# Designing a minibinder against a putative lichenan-specific phosphotransferase IIA component

A phenylalanine stands out from a helix near the start of this target, offering an aromatic ring for a binder to cover. The protein is the putative lichenan-specific phosphotransferase enzyme IIA component from Eubacteriales, possibly just one domain of it.

Target sequence: MNEVDYQETAFQLILSAGNAKAMSFKAINLAKANKFEEAYKCLEEAEKELETVHSLQFGLIQKEAEGEKNDISVLLIHSQDHFMDSLLAKDMAKEFIQLYERMNKIEKIFGNL

The starting binder, 65 residues long: SFGYSPEELEFEFAEYREVARVVGADAEVERLIARVRAGELDPLDGIQEMTALLRRRLAEKRRRQ

Structure prediction before any mutation:
Amino acid sequence: MNEVDYQETAFQLILSAGNAKAMSFKAINLAKANKFEEAYKCLEEAEKELETVHSLQFGLIQKEAEGEKNDISVLLIHSQDHFMDSLLAKDMAKEFIQLYERMNKIEKIFGNL
Amino acid sequence: SFGYSPEELEFEFAEYREVARVVGADAEVERLIARVRAGELDPLDGIQEMTALLRRRLAEKRRRQ
């Protein structure tokens, strides 16, 4: 394993986290439009992206535990922050979807709200 | 609609520019950013397009190495 592999891994982390955050925001917008099936599909895709990030980070942790010396760059630290931010965005998107679902049920019950 | 604040969006752009610089896709990423800033491209779609572009460039770089 060499430094190029770690840089590429960090870039993949950044791209996956960024895409997951965007998909989480799309899921919220779909829920606002009462398109809940599509919203949950987007959320599921965001979750899949974040699983990819977790797997990549776990691989790096294992290699460090085996004694491989790797430069912990600002880039790699930054990618970790981006992952945590995207995970929070996904968790919040899940809550917003559920909130809009509840609101939609209330609106249907009363019919004239 | 729900989305990025202007500050958050600029942070995302900085992230994508960093990847673009290394894989030689600066021009393509800057064109997408310009379209988002001009209101011609929705920011969420812009982020996804940049992701797809940079993933392709990373794959191409790996094959050449």
């Amino acid at each position: 394993m060499n430094e190029v592999d770690y840089q590429e891994t960090a870039f993949q982390l950044i791209l996956s986290a960024g895409n997951a955050k965007a998909m989480s925001f799309k899921a919220i917008n779909l829920a606002k439009a009462n398109k809940f099936e599509e919203a949950y599909k987007c959320l599921e895709e965001a979750e899949k992206e974040l699983e990819t990030v977790h797997s990549l980070q776990f691989g790096l942790i294992q290699k460090e535990a085996e004694g491989e010396k790797n430069d912990i760059s600002v880039l790699l630290i930054h990618s970790q922050d981006h992952f945590m931010d995207s995970l929070l965005a996904k968790d919040m998107a899940k809550e917003f979807i559920q909130l809009y679902e509840r609101m939609n049920k209330i609106e249907k019950i009363f019919g004239n709200l | 609609s729900f989305g990025y604040s202007p500050e958050e969006l600029e942070f995302e752009f900085a992230e994508y520019r960093e990847v673009a610089r290394v894989v030689g896709a600066d021009a393509e990423v800057e064109r997408l950013i310009a379209r988002v800033r001009a209101g011609e491209l929705d920011p969420l779609d812009g982020i996804q397009e940049m992701t797809a572009l940079l993933r392709r460039r990373l794959a191409e770089k790996r094959r050449r190495q």

All structures and outcomes here were predicted computationally, and none was tested experimentally.

The binder met the target through its opening loop and helices 1 and 3. Each mutant carried one replacement and was compared with the incumbent, the best design up to that point. A replacement was carried forward only where stated.

## 1. L54G

Binder Leu54, in helix 3, rested against target Leu15. Replacing it with glycine was expected to reduce affinity. Gly54 hardly reached Leu15, and new contacts from binder Val19 and Leu58 did not compensate. Glycine probably both left a hydrophobic gap and loosened the helix.

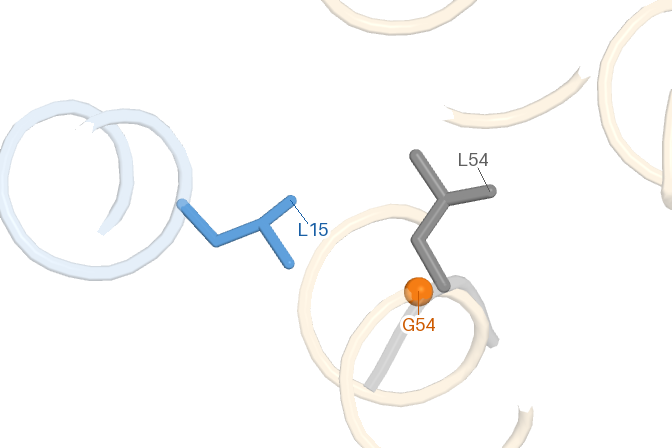
L54G beside target Leu15, with the old side chain gray, the new one orange and target residues blue, as in all the close-ups. Here and below, any dashes link polar atoms that lie close in one sampled model; the description keeps to bonds found in a majority of the models.

## 2. E15A

In helix 1, binder Glu15 lay against target Ile14, His78 and His82 and hydrogen-bonded to His78. With alanine there, the modelled interaction was essentially unchanged. Only the packing against His78 survived, suggesting that the long, flexible glutamate had gained little overall from its other contacts.

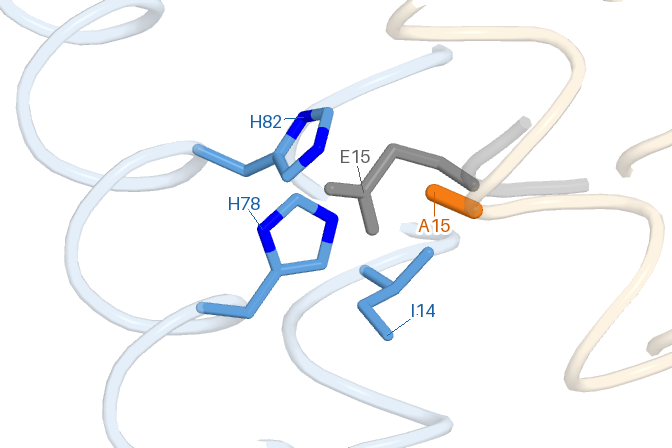
E15A with target Ile14, His78 and His82.

## 3. V19A

Binder Val19, also in helix 1, touched the ring of target Phe11. Trimming it to alanine was predicted to diminish binding. Ala19 still met the ring, but a single methyl probably buried less of it. Elsewhere, binder Gln48 stopped packing against target Lys26.

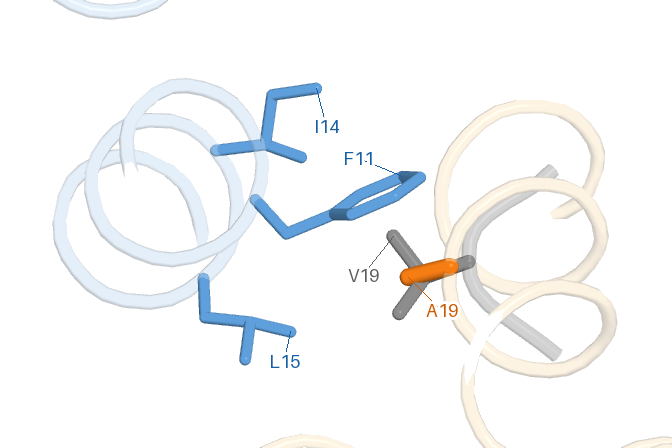
V19A with target Phe11, Ile14 and Leu15.

## 4. R55Y

From helix 3, binder Arg55 made a hydrogen bond to target Ser16 and a salt bridge with Glu49. The modelled interaction got weaker with tyrosine. Tyr55 kept a bond to Ser16, added one to the target's Gln12 backbone and leaned on Gln12 and Leu15. These additions apparently could not make up for the missing charge pair.

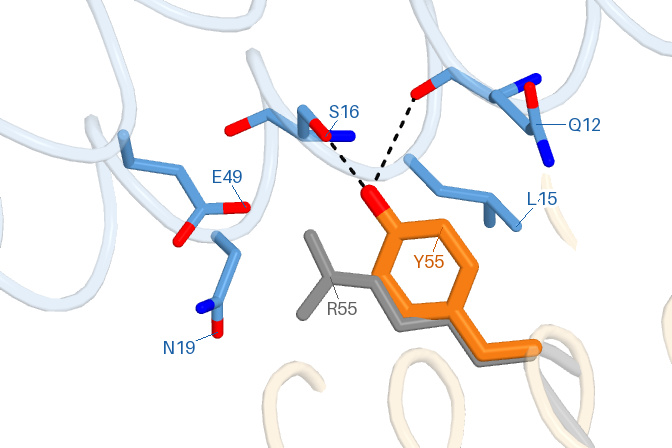
R55Y among target Gln12, Leu15, Ser16, Asn19 and Glu49.

## 5. F2H

Binder Phe2, in the opening loop, covered target Phe25 and Ile28, while its backbone bonded to Asn29. Histidine left the expected affinity about level. His2 only grazed Phe25 and Asn29, and the backbone of binder Ser1 took up the bond to Asn29. A flexible terminus may have been able to absorb the change.

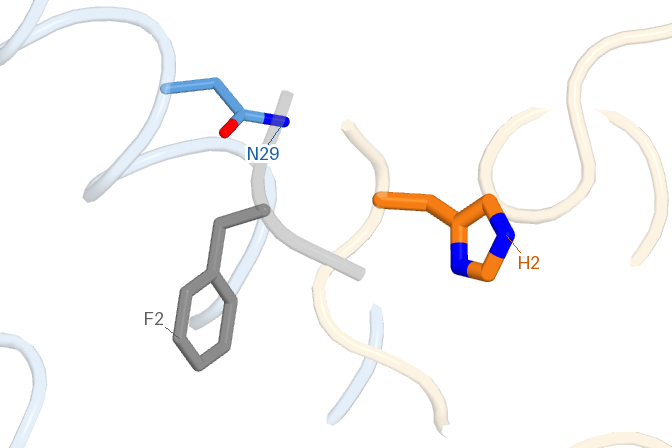
F2H near target Asn29, with the old binder superimposed on the new pose.

## 6. E15D

This replacement took one methylene out of binder Glu15, which contacted target Ile14 and both histidines but hydrogen-bonded only to His78. It was predicted to boost binding, and the mutant became the incumbent. Asp15 kept the packing and bonded to both His78 and His82. The shorter arm probably placed the carboxylate better between them, with less flexibility to give up.

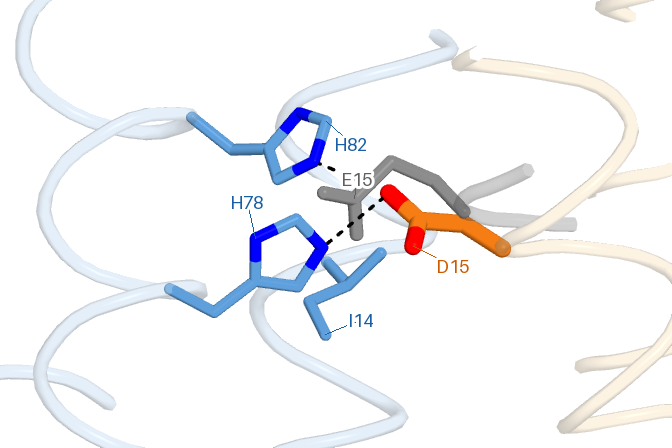
E15D with target Ile14, His78 and His82.

## 7. Y16F

Binder Tyr16, in helix 1, set its ring against target Leu15. Removing its hydroxyl was predicted to destabilize the complex. Phe16 still lay against Leu15, so the contacts did not explain the loss.

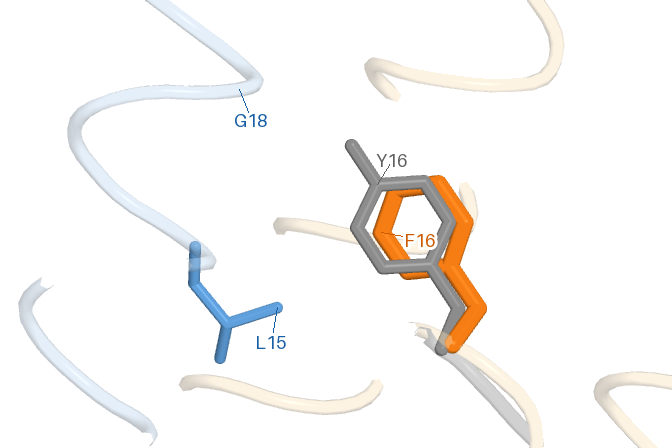
Y16F beside target Leu15 and Gly18.

## 8. E12D

In the incumbent, binder Glu12 of helix 1 only brushed target Gly18 and His82. Shortening it to aspartate was expected to reduce affinity. Both Asp12 and binder Glu8 formed salt bridges with target Lys21, but that glutamate also came close to target Asp85. Crowding of negative charges may have outweighed the new pairs.

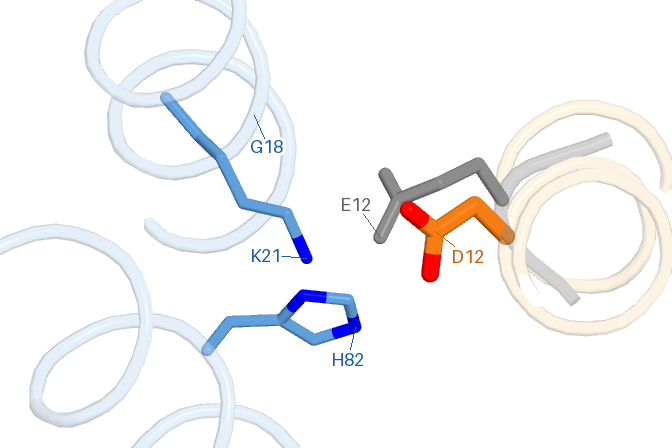
E12D with target Gly18, Lys21 and His82.

## 9. Y16H

Histidine took the place of binder Tyr16, a packing partner of target Leu15. The modelled interaction became weaker. His16 scarcely touched Leu15, and binder Ile47 lost contact with target Ala22. The smaller, more polar ring probably covered the leucine poorly, although the phenylalanine result suggested that coverage was only part of tyrosine's role.

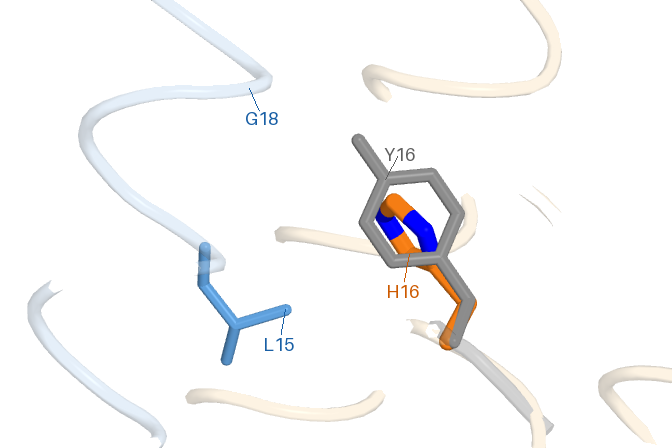
Y16H beside target Leu15 and Gly18.

## 10. K61L

Binder Lys61, late in helix 3, had no lasting contact with the target. Leucine there was predicted to diminish binding. It made no lasting contact either, leaving the result without an explanation at the interface.

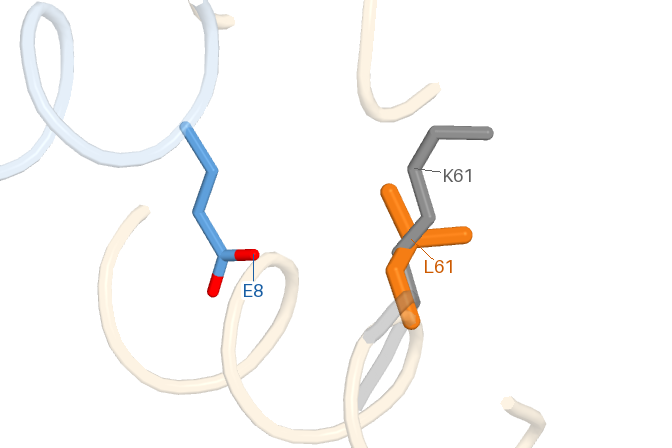
K61L near target Glu8.

## 11. L58I

Binder Leu58, in helix 3, nestled against target Phe11 and Gln12. Its isomer isoleucine was predicted to destabilize the complex. Ile58 met target Glu8 instead of either partner. Branching nearer the backbone probably cost it the reach to cover the ring.

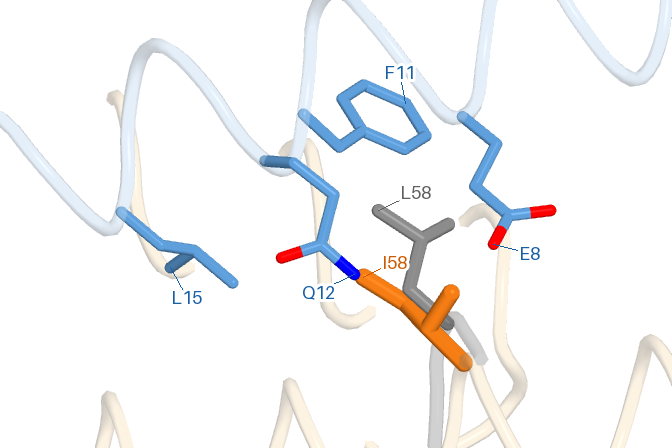
L58I with target Glu8, Phe11, Gln12 and Leu15.

## 12. D45H

Near the start of helix 3, binder Asp45 formed a salt bridge with target Lys26. A large drop in affinity was predicted for histidine. His45 found no stable partner, and binder Gln48 also lost its hydrogen bond to Lys26. The acid probably held the lysine in place for both interactions. Binder Glu8 again paired with target Lys21 while approaching the like-charged Asp85.

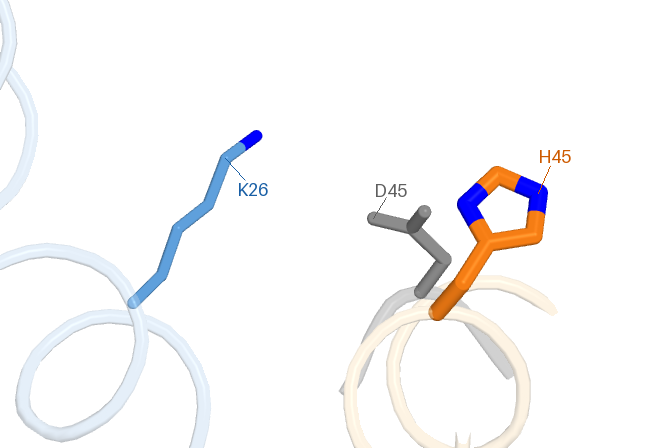
D45H beside target Lys26.

## 13. D15Q

Binder Asp15, which bonded to target His78 and His82 and touched Ile14, was replaced with glutamine. This was expected to reduce affinity. Gln15 bonded to both histidines but left Ile14, while binder Glu12 gained a bond to His82. Hydrogen bonds alone were apparently not enough, and aspartate's compactness and charge may both have mattered.

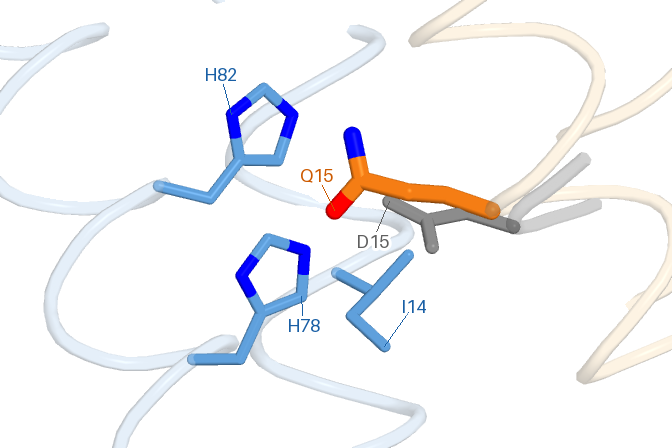
D15Q with target Ile14, His78 and His82.

## 14. L54I

Binder Leu54, lying against target Leu15, became isoleucine. The modelled interaction got much weaker. Ile54 still touched Leu15, but binder Asp15 lost its packing against target Ile14. A β-branched side chain may have disturbed the fit between the binder's helices, though the contacts hardly accounted for so large an effect.

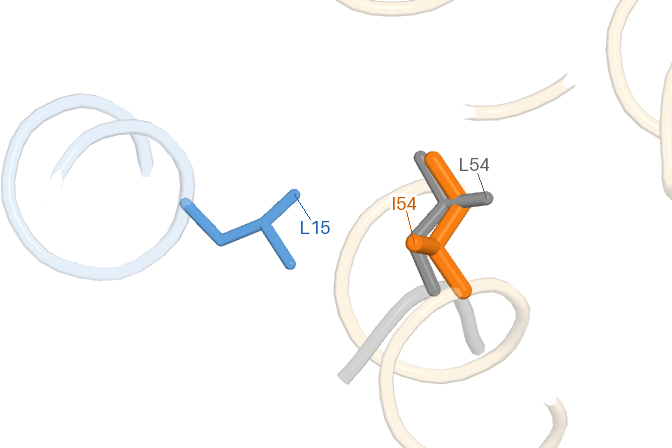
L54I beside target Leu15.

## 15. L44R

Binder Leu44, in helix 3, spanned target Ala22, Phe25 and Lys26. Arginine was predicted neither to boost nor to diminish binding appreciably. It kept all three contacts, presumably through its aliphatic stem. Binder Tyr4 shifted from target Lys21 to Ala22, and binder Glu8 paired with Lys21.

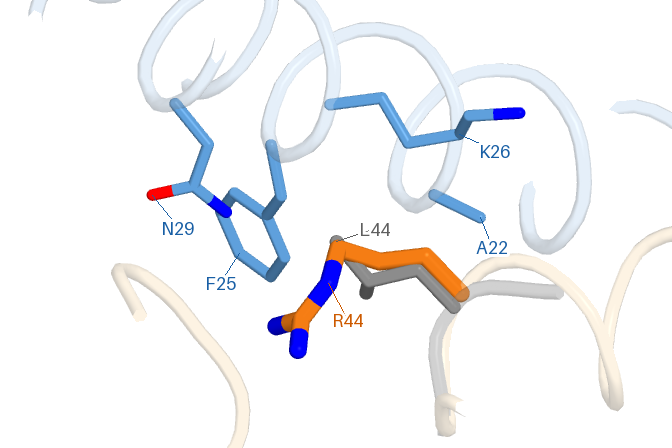
L44R with target Ala22, Phe25, Lys26 and Asn29.

## 16. V19A

Alanine was now tried in the Asp15 background, where binder Val19 touched both target Phe11 and Leu15. It was predicted to destabilize the complex. Ala19 reached only Phe11, and binder Leu58 slipped off that ring. As before, lost hydrophobic bulk was the likely cause, and a new salt bridge from binder Glu8 to target Lys21 did not offset it.

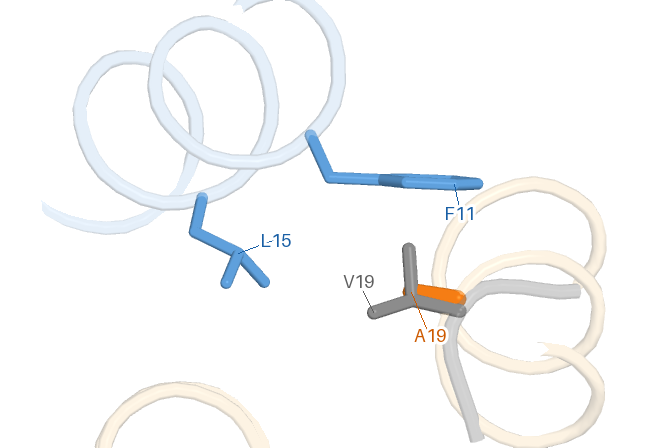
V19A with target Phe11 and Leu15.

## 17. L58R

Arginine replaced binder Leu58, the neighbour of target Phe11 and Gln12. The modelled interaction stayed about as strong. Arg58 left Phe11 but packed against Gln12 and target Glu8, forming a salt bridge with the latter. That charge pair plausibly repaid the lost ring contact. Meanwhile, the bond to target His82 passed from binder Asp15 to Glu12.

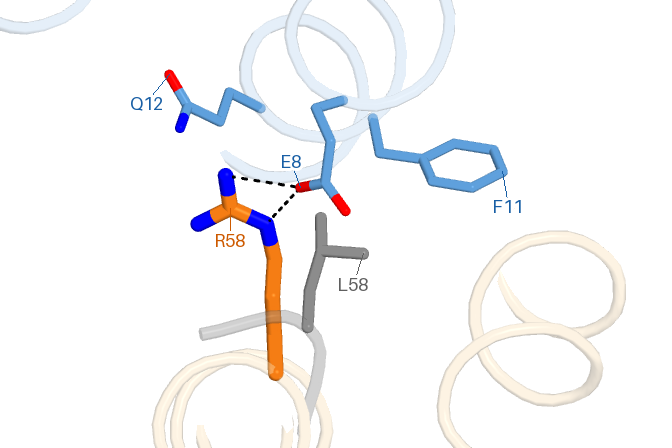
L58R with target Glu8, Phe11 and Gln12.

## 18. L58E

Binder Leu58, against target Phe11 and Gln12, was next changed to glutamate. Binding was predicted to diminish. Glu58 lost both contacts and only skimmed target Glu8. Unlike arginine, it offered a like charge to that acid, so probably nothing compensated for the missing packing.

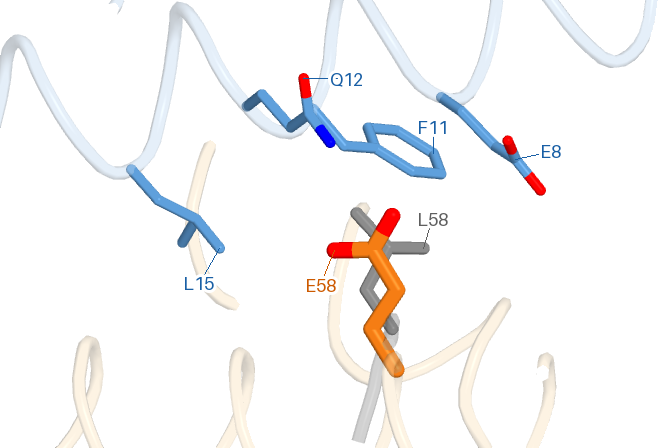
L58E with target Glu8, Phe11, Gln12 and Leu15.

## 19. V19I

Binder Val19, touching target Phe11 and Leu15, gained one methylene as isoleucine. This was expected to enhance affinity, and the mutant became the incumbent. Ile19 kept both contacts and also reached target Ile14. It probably filled the hydrophobic patch more completely, consistent with the two losses seen for alanine.

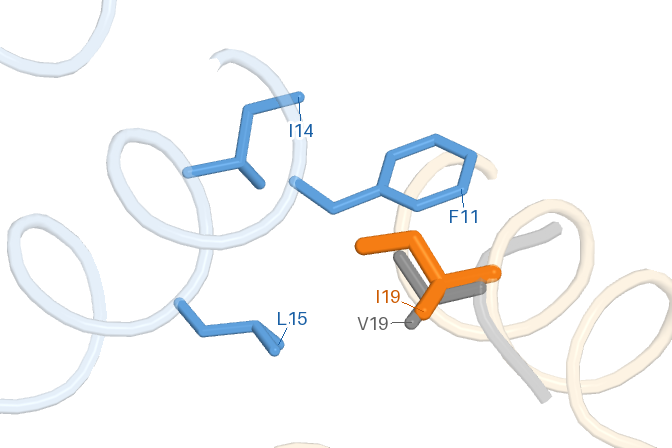
V19I with target Phe11, Ile14 and Leu15.

## The final design

The best design overall was E15D/V19I, predicted to bind far more strongly than the start and modelled with a confident interface.

Final sequence: SFGYSPEELEFEFADYREIARVVGADAEVERLIARVRAGELDPLDGIQEMTALLRRRLAEKRRRQ

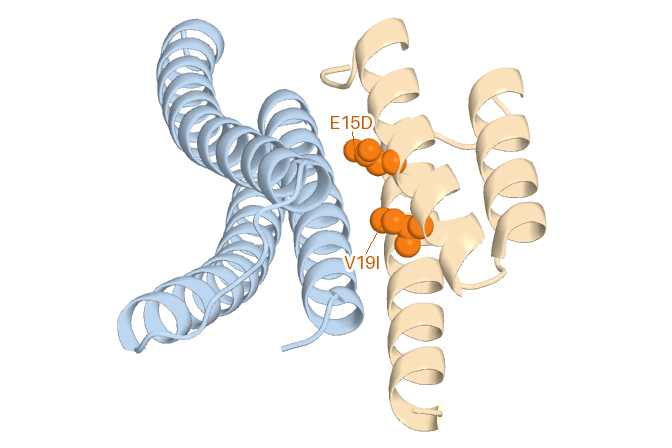
The final complex, with the target pale blue, the binder pale orange and the side chains that differ from the start as orange spheres.

## What this target wants from a binder

The predictions favored close-fitting hydrophobic cover over target Phe11, Ile14 and Leu15. On the binder, that meant isoleucine at position 19, tyrosine at 16 and leucine at 54 and 58. Shape counted as well as hydrophobicity, since isoleucine helped at 19 but hurt at 58 and especially at 54. Arginine, able to pair with target Glu8, was an even trade at 58.

Around that patch, the predictions favored specific charged partners: binder Asp15 between target His78 and His82, Asp45 holding target Lys26 with help from Gln48, and Arg55 reaching target Ser16 and Glu49. The binder's contacts with target Phe25 were more forgiving, tolerating histidine at 2 and arginine at 44.

The changes to avoid, by these predictions, were shrinking binder residues 16, 19 or 54, giving up the salt bridges at 45 or 55, and putting an acid at 58 beside target Glu8. Aspartate at 12 and leucine at 61 were also disfavored, though the original residues there had little or no contact with the target.